# Fitting a minibinder to a strand and helix of a DUF1269 protein

A protein surface made of a strand beside a helix poses two chemical problems at once. The strand's backbone needs precisely aligned hydrogen-bond partners, while the helix mixes oily side chains with polar and charged ones. Our target, a DUF1269 domain-containing protein from Actinomycetota, presents such a site.

Target sequence: MPTRQLLVYTFGPGAGFEGQLVGALERIEIGGAIRVLDALFVTREPQTGDLNAVSLEGGTSGGMIGRLVDFRLDAAARAEASERALSGPQAEIVQAVAPMIEPGGAIAAVLVEHAWANTLDEAVRRMGGAETANTLVEASRLVDAAEPILKAAEHPAAG

Starting binder, 66 residues: EFTEEDVDRIADELRMSPRSRRGLRRLYRPLSDYFGRRGDRVDLLAYSVPSPDGREPPINLAFWIF

Predicted structure:
């Protein structure tokens, strides 16, 4: 039974998508059912459409968050990360996702390891959604498996 | 193991937008190559999460890695 998934999220132009991603990663890892093993984040500049990318491969979630914050706030770190991502082993993936990104938008590819489906089912039930379980192999039925995680990332609790 | 015809069949069953279908086709081979070089096998899954406001949905995909 597979225990790893690659989840690909797209983000439209707008404020806060980096924060939404950080929050989602934190909620996933705090729950203990899912561990983030790797992530790739690709963005387009809103004005020029220039492609920027950062590989978050290897390390703890704290290190990944720090690199993502640096990527957002520090232009030199962003340029260096983009050069590494575009010349590294993930370059073909970065180029493949590039046409999917609107100016000002982003895409995240997150590799996760499931501890077990029972904890994911409980998180979905807490959000009030339909029960979703890890299911092997039937693509039409597995589309629903990631939806609760994506919904949790989109709708942080308001005061 | 999924072929391009399997991708099309799955996309039809899920009523994926033309944009989401193109994204799936773009990602399948690069991901299979990337994970294959690392000794892993990829089974292709496709997700489409409808936009709440009826706009074209974002491309959200999931894949199993063995």
């Amino acid at each position: 039974m597979p225990t790893r998934q690659l989840l690909v999220y797209t983000f439209g132009p707008g404020a806060g998508f980096e924060g939404q991603l950080v929050g989602a990663l934190e909620r996933i890892e705090i729950g203990g059912a899912i561990r983030v093993l790797d992530a790739l984040f690709v963005t387009r500049e809103p004005q020029t459409g220039d492609l920027n990318a950062v590989s978050l491969e290897g390390g703890t979630s704290g290190g990944m968050i720090g690199r993502l914050v640096d990527f957002r706030l520090d232009a030199a770190a962003r340029a260096e990360a983009s050069e590494r991502a575009l010349s590294g082993p993930q370059a073909e993936i970065v180029q493949a996702v590039a046409p999917m990104i609107e100016p000002g938008g982003a895409i995240a590819a997150v590799l996760v390891e499931h501890a077990w489906a029972n904890t994911l089912d409980e998180a979905v039930r807490r959000m009030g959604g339909a029960e979703t379980a890890n299911t092997l192999v039937e693509a039409s039925r597995l589309v629903d498996a990631a939806e609760p995680i994506l919904k949790a990332a989109e709708h942080p609790a308001a005061g | 193991e999924f072929t391009e015809e399997d991708v099309d069949r799955i996309a039809d069953e899920l009523r994926m937008s033309p944009r989401s279908r193109r994204g799936l086709r773009r990602l399948y081979r690069p991901l299979s190559d990337y994970f294959g070089r690392r000794g892993d096998r990829v089974d292709l899954l496709a997700y489409s999460v409808p936009s709440p406001d009826g706009r074209e949905p974002p491309i959200n995909l999931a894949f199993w890695i063995f």

All structures and outcomes here are computed, and none has been measured experimentally.

Initially, the binder's second strand and the loop before it pair with target Arg4, Leu6, Val8 and Thr10. The binder's second helix lies across the target from Pro89 to Met100. Each round makes two substitutions in the template, the best design so far.

## The helix face

Problem: For predicted binding, is Gly23 to Ile with Ala46 to Leu an upgrade or a downgrade?

Solution: A downgrade. Binder Gly23 only grazes target Met100, and Ala46, in the first strand, has no steady contact. The variant cannot be placed reliably, so crowding by the larger side chains is only a guess.

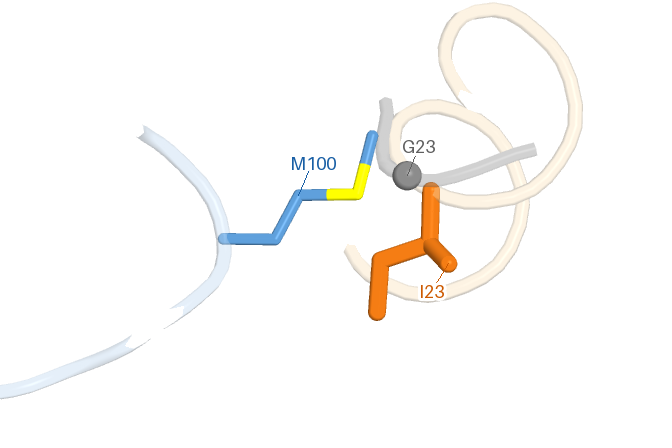
Gly23 to Ile near target Met100, with the old side chain gray, the new one orange and target residues blue. These views use one predicted model apiece and draw its polar contacts as dashes; a bond that most other predictions lack is treated as absent in the text.

Problem: How would modelled binding shift if the binder took on Ser20 to Gln and Pro30 to Ile?

Solution: It would probably strengthen. Ser20 makes no steady contact, but the longer Gln reaches target Pro99, resting on it and hydrogen bonding to its backbone. Ile30 keeps proline's contact with target Glu92 and trades Ala96 for Ile93, and it may also make the helix more regular. The pose shifts, bringing binder Leu24 onto target Met100 as Leu27 leaves it. Both substitutions enter the template.

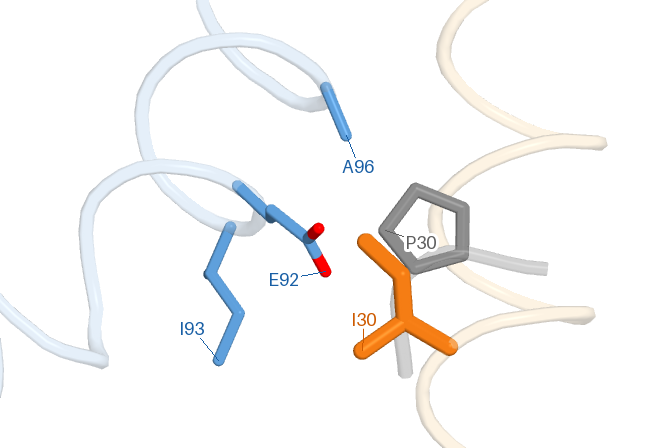
Pro30 to Ile, with target Glu92, Ile93 and Ala96.

Problem: Which bin suits Gln20 to Tyr with Arg26 to Tyr: predicted stronger binder, weaker binder, or no change?

Solution: A much weaker binder, by prediction. Tyr20 loses glutamine's hold on target Pro99 and merely brushes Met100, while Tyr26 lies on target Ala96 as arginine does. Binder Arg19 picks up the Pro99 hydrogen bond, but Leu27 and Ile30 leave target Ile93 as the pose moves, which may explain the loss.

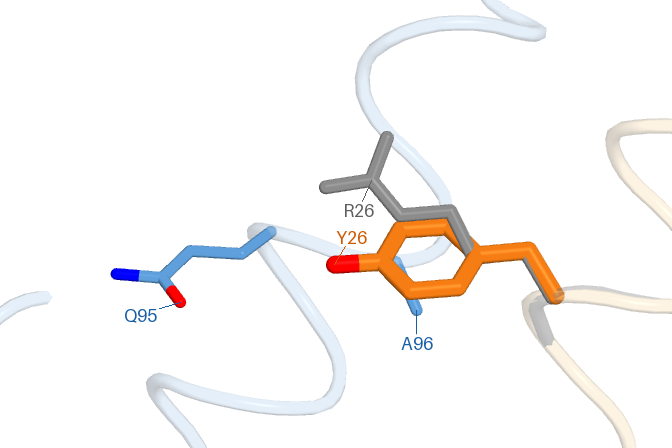
Arg26 to Tyr near target Gln95 and Ala96, with the old binder laid onto the new pose.

## The paired strand and its surroundings

Problem: How would Arg26 to Gln and Ile65 to Ala change the binder's predicted engagement?

Solution: They weaken it. Gln26 still touches target Ala96. Ala65 keeps the backbone pairing with target Arg4 but lacks isoleucine's reach to Gln5, and binder Asp40 loses its salt bridge to Arg4. Thinner coverage of the strand's end is a plausible cause.

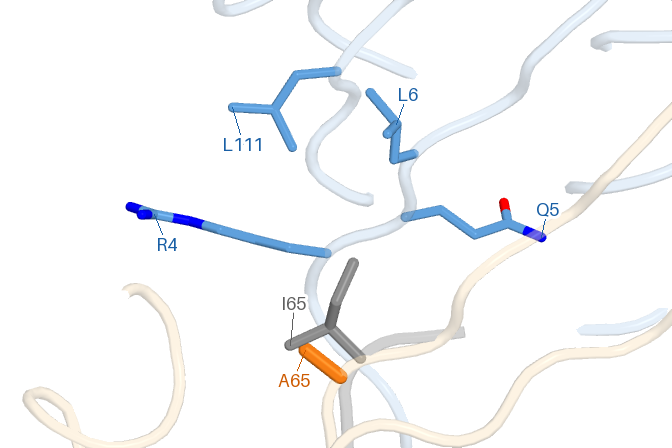
Ile65 to Ala, with target Arg4, Gln5, Leu6 and Leu111.

Problem: Is Met16 to Arg with Leu61 to His a predicted upgrade or downgrade?

Solution: A steep downgrade, with no dependable pose. Binder Met16, in a loop, just reaches target Met100. Leu61 pairs with the backbone of target Val8 and nestles against Val8 and Met100. Both substitutions bring polar groups to an oily patch, where shedding water is probably costly.

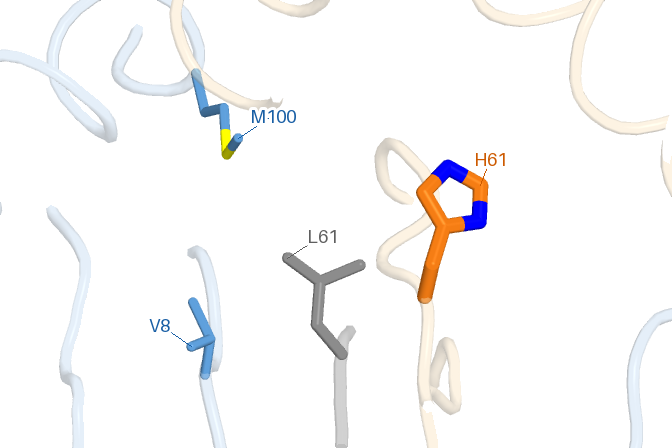
Leu61 to His near target Val8 and Met100, with the variant laid onto the earlier pose.

Problem: How would modelled binding shift with Phe35 to Ala and Ile59 to Leu?

Solution: It would likely weaken. Shrinking binder Phe35 removes its contact with target Arg4, and the Asp40 salt bridge to that arginine also goes, though Tyr34 gains a hydrogen bond there. Leu59 preserves the loop's hydrogen bonds to target Thr10 and adds Met100, so the missing ring seems the likelier cause.

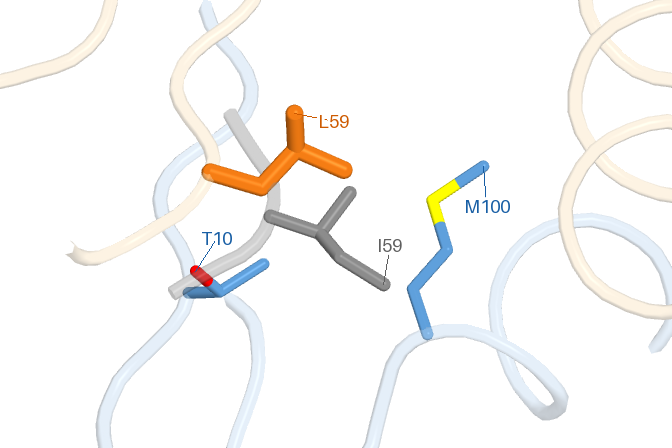
Ile59 to Leu, with target Thr10 and Met100.

Problem: Does Leu61 to Trp with Phe63 to His sort as stronger, weaker or unchanged in predicted binding?

Solution: Far weaker, and the binder's placement becomes uncertain. The original residues pair with and cover target Val8 and Leu6, respectively. Tryptophan may be too bulky for the first spot, or histidine too polar for the second.

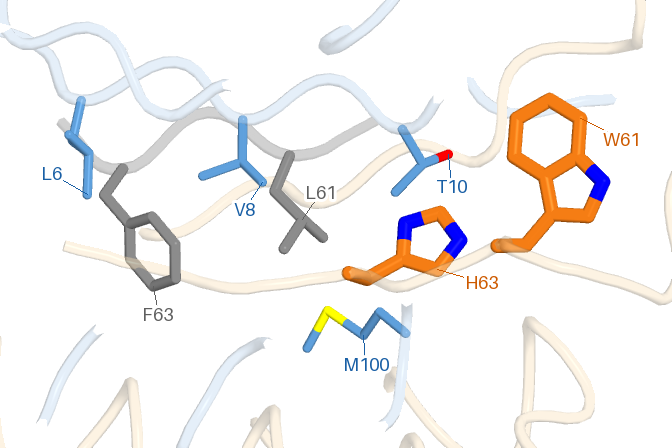
Leu61 to Trp and Phe63 to His near target Leu6, Val8, Thr10 and Met100, with the variant laid onto the earlier pose.

## Along the helix and across to the strand

Problem: How would Tyr34 to Arg and Trp64 to Asn change modelled engagement?

Solution: They strengthen it. Binder Tyr34 has no steady contact in the template, whereas Arg34 forms a salt bridge with target Glu92, hydrogen bonds to the Pro89 backbone and leans on Ile93. A long, positive side chain seems well matched to this acidic spot. Asn64 replaces tryptophan's packing on target Gln5 with a hydrogen bond and also touches Pro2. Both carry forward, with the credit undivided.

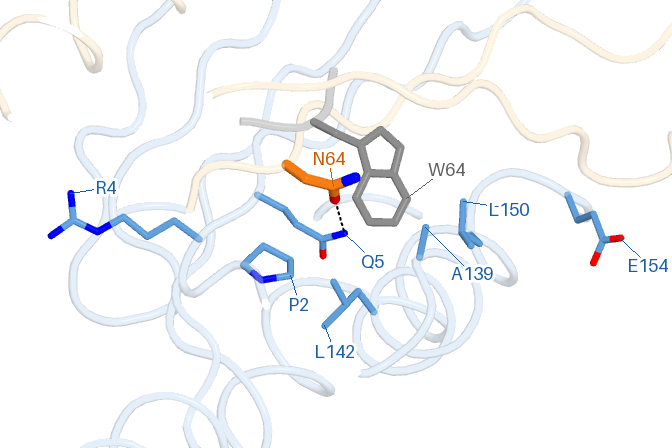
Trp64 to Asn, with target Pro2, Arg4, Gln5 and neighbours including Leu142.

Problem: For predicted binding, is Gly23 to Ala with Ser51 to Arg an upgrade or a downgrade?

Solution: A downgrade. Glycine skims target Ala96 and Met100, while alanine settles against Pro99 and Met100. However, binder Gln20 loses its hold on target Pro99, perhaps displaced by the added methyl group. Loop position 51 makes no steady contact either way.

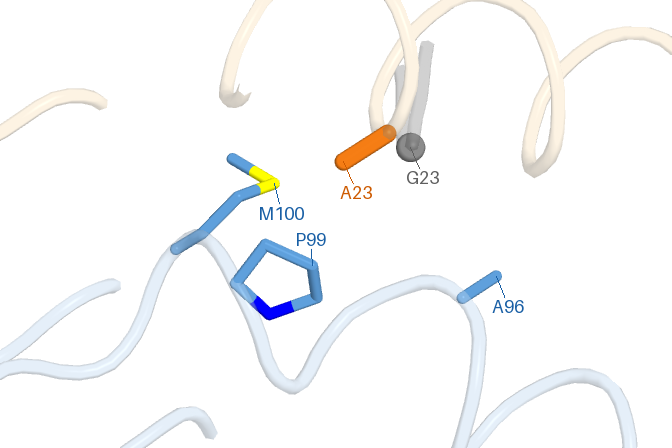
Gly23 to Ala, with target Ala96, Pro99 and Met100.

Problem: How would modelled binding shift with Gly23 to Ala and Leu61 to His?

Solution: It would likely weaken sharply, and no trustworthy pose emerges. Ala23 still allowed a pose in the previous round, so suspicion falls on histidine replacing the leucine that covers target Val8 and Met100.

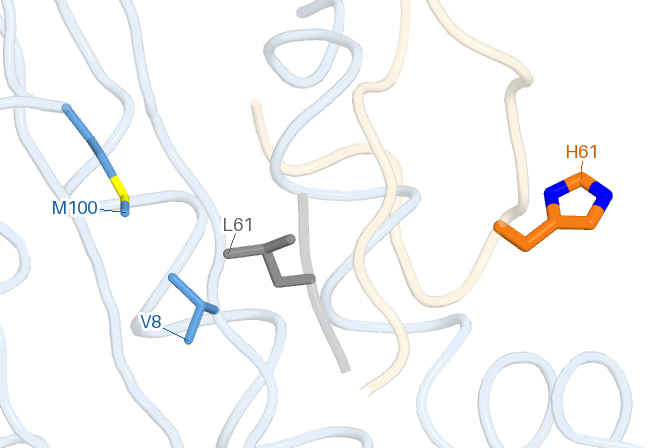
Leu61 to His beside target Val8 and Met100, with the variant laid onto the earlier pose.

Problem: Which predicted bin takes Leu24 to Arg with Ile30 to Leu: stronger, weaker or no change?

Solution: Much weaker, again without a reliable pose. In the template, Leu24 covers target Met100, and Ile30 rests on target Glu92 and Ile93. Putting a charge against methionine looks more disruptive than reshaping a nonpolar side chain, but neither is tested alone.

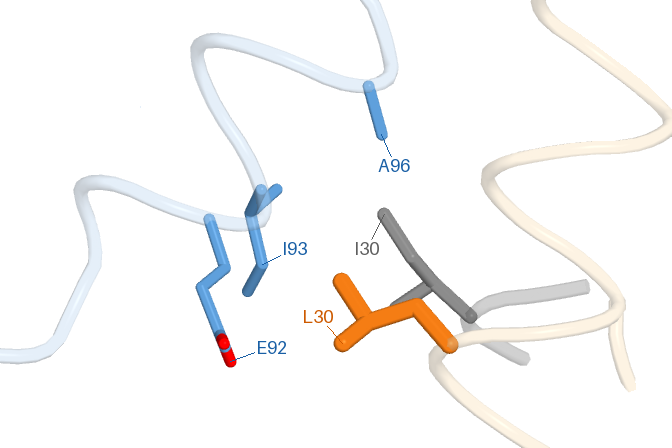
Ile30 to Leu, with target Glu92, Ile93 and Ala96.

Problem: How would Arg26 to Asn and Asn64 to Trp change predicted engagement?

Solution: They weaken it greatly. Asn26 stays on target Ala96. Trp64 gives up the hydrogen bond to target Gln5 but packs against Pro2, Gln5 and Leu142. Meanwhile, binder Gln20 leaves target Pro99 and Leu27 leaves Ile93, so a loosened helix may outweigh the ring's extra reach.

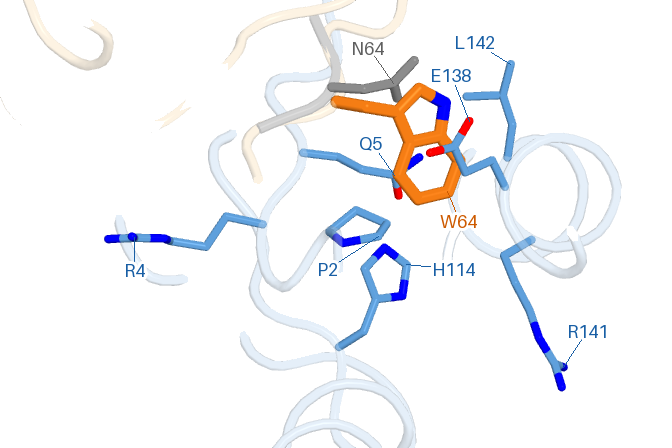
Asn64 to Trp, with target Pro2, Arg4, Gln5 and neighbours including Leu142.

## The strand from end to end

Problem: Is Leu27 to Ala with Asn60 to Asp a predicted upgrade or downgrade?

Solution: A downgrade. Leu27 sits on target Ile93, which alanine hardly reaches, and binder Leu24 slips off target Met100. Asp60 keeps asparagine's contact with target Tyr9 and hydrogen bonds to the Thr10 backbone, but binder Ile59 loses its backbone pairing there. Both helix and strand appear less well seated.

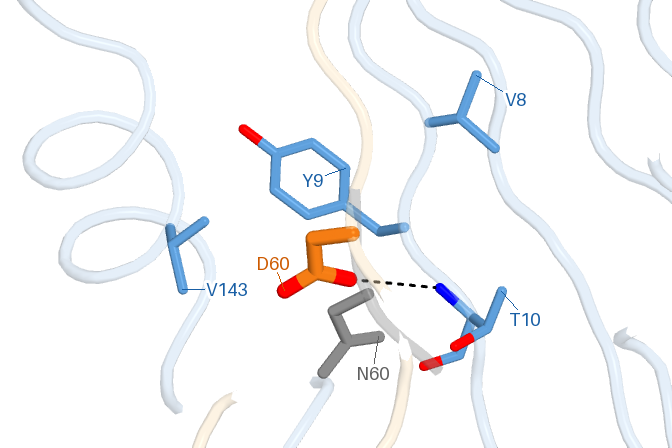
Asn60 to Asp, with target Val8, Tyr9, Thr10 and Val143.

Problem: How would modelled binding shift with Asp40 to Tyr and Asn64 to Phe?

Solution: It would probably strengthen. By now, binder loop residue Asp40 has no steady contact, and tyrosine only brushes target Arg4. Phe64 gives up the hydrogen bond to target Gln5 and lies against Pro2 and Gln5. The ring may bury more surface, though the contacts do not clearly explain the gain. Both join the template.

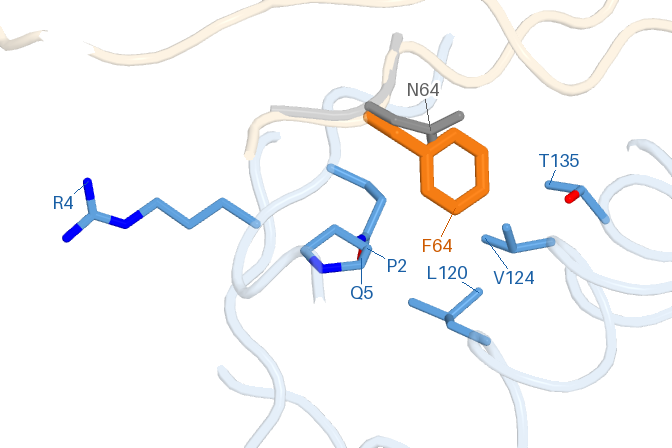
Asn64 to Phe near target Pro2, Arg4 and Gln5, with the old binder laid onto the new pose.

Problem: Does Arg26 to Asn with Ile59 to Thr sort as stronger, weaker or unchanged in predicted binding?

Solution: Far weaker. Asn26 scarcely reaches target Ala96, where arginine packs. Thr59 loses isoleucine's contact with target Met100 and its hydrogen bonds to Thr10. The pose shifts, and binder Leu61 stops packing on target Val8, suggesting that the paired strand is peeling away.

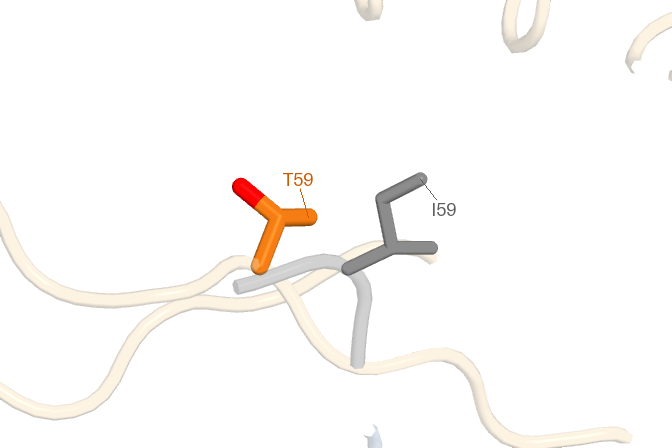
Ile59 to Thr, with the old binder laid onto the new pose and no target residue close enough to draw.

Problem: How would Leu61 to His and Ala62 to His change modelled engagement?

Solution: They weaken it severely, leaving no credible pose. Leu61 covers target Val8, and Ala62 lightly touches target Leu6 and Leu7. Polar rings probably fit poorly among these hydrocarbon side chains.

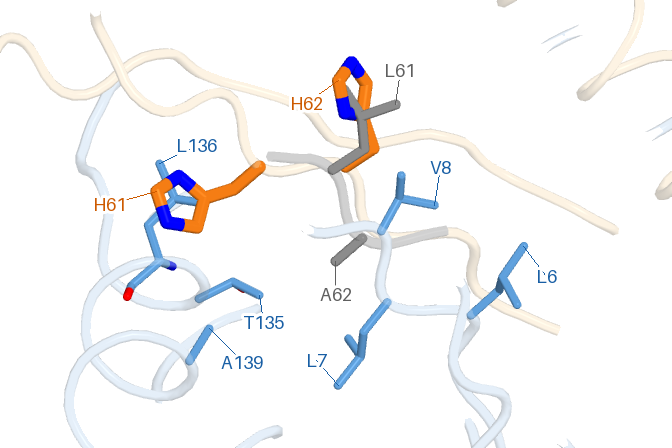
Leu61 to His and Ala62 to His near target Leu6, Leu7 and Val8, with the variant laid onto the earlier pose.

Problem: For predicted binding, is Leu61 to His with Phe66 to Asn an upgrade or a downgrade?

Solution: A large downgrade. His61 keeps the backbone pairing and touches target Val8 and Met100, so histidine can fit, though burying it may be costly. Asn66 abandons phenylalanine's seat on target Met1 and Pro2. As the pose shifts, binder Phe64 leaves target Pro2 and Phe35 leaves Leu111.

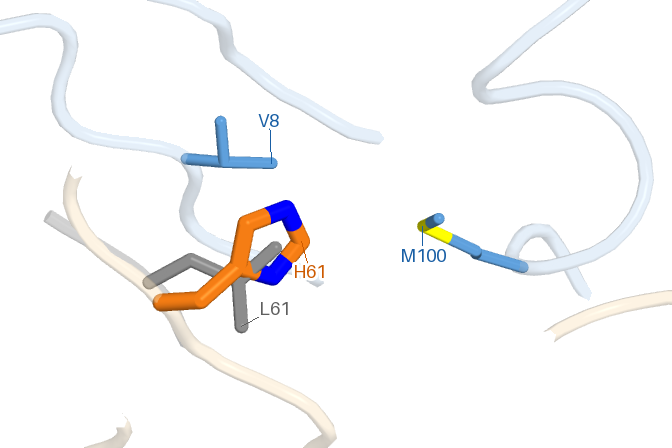
Leu61 to His, with target Val8 and Met100.

## What this target wants

The best design overall carries Ser20 to Gln, Pro30 to Ile, Tyr34 to Arg, Asp40 to Tyr and Trp64 to Phe. Its modelled interface is confident, and it is predicted to bind far better than the start.

Final binder: EFTEEDVDRIADELRMSPRQRRGLRRLYRILSDRFGRRGYRVDLLAYSVPSPDGREPPINLAFFIF

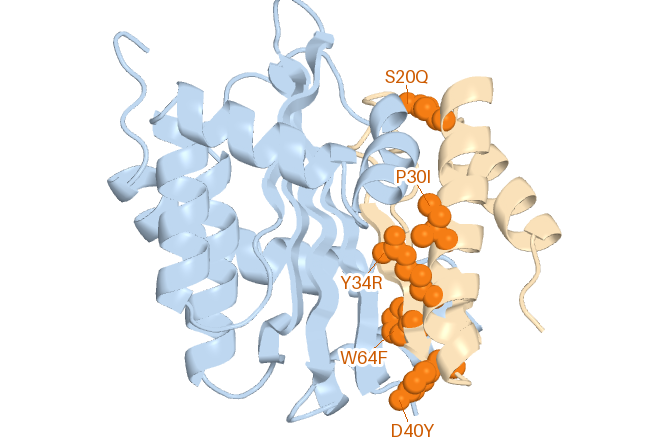
The final complex, with the target pale blue, the binder pale orange and side chains that differ from the start as orange spheres.

The predictions favor an intact strand pairing, with binder Ile59, Leu61, Phe63 and Ile65 bonded to the backbones of target Thr10, Val8, Leu6 and Arg4. Nonpolar side chains suit all four, and binder Phe64 and Phe66 add aromatic cover over target Pro2.

On the helix, they favor nonpolar binder residues at 24, 27, 30, 31 and 35, flanked by long polar ones: Gln20 for the backbone of target Pro99 and Arg34 for target Glu92. Binder Gly23 and Arg26 seem best left alone.

Because substitutions come in pairs, individual effects remain inferences. Still, the predictions argue against histidine at binder position 61, charge beside target Met100, and trimming the large nonpolar side chains that line the interface.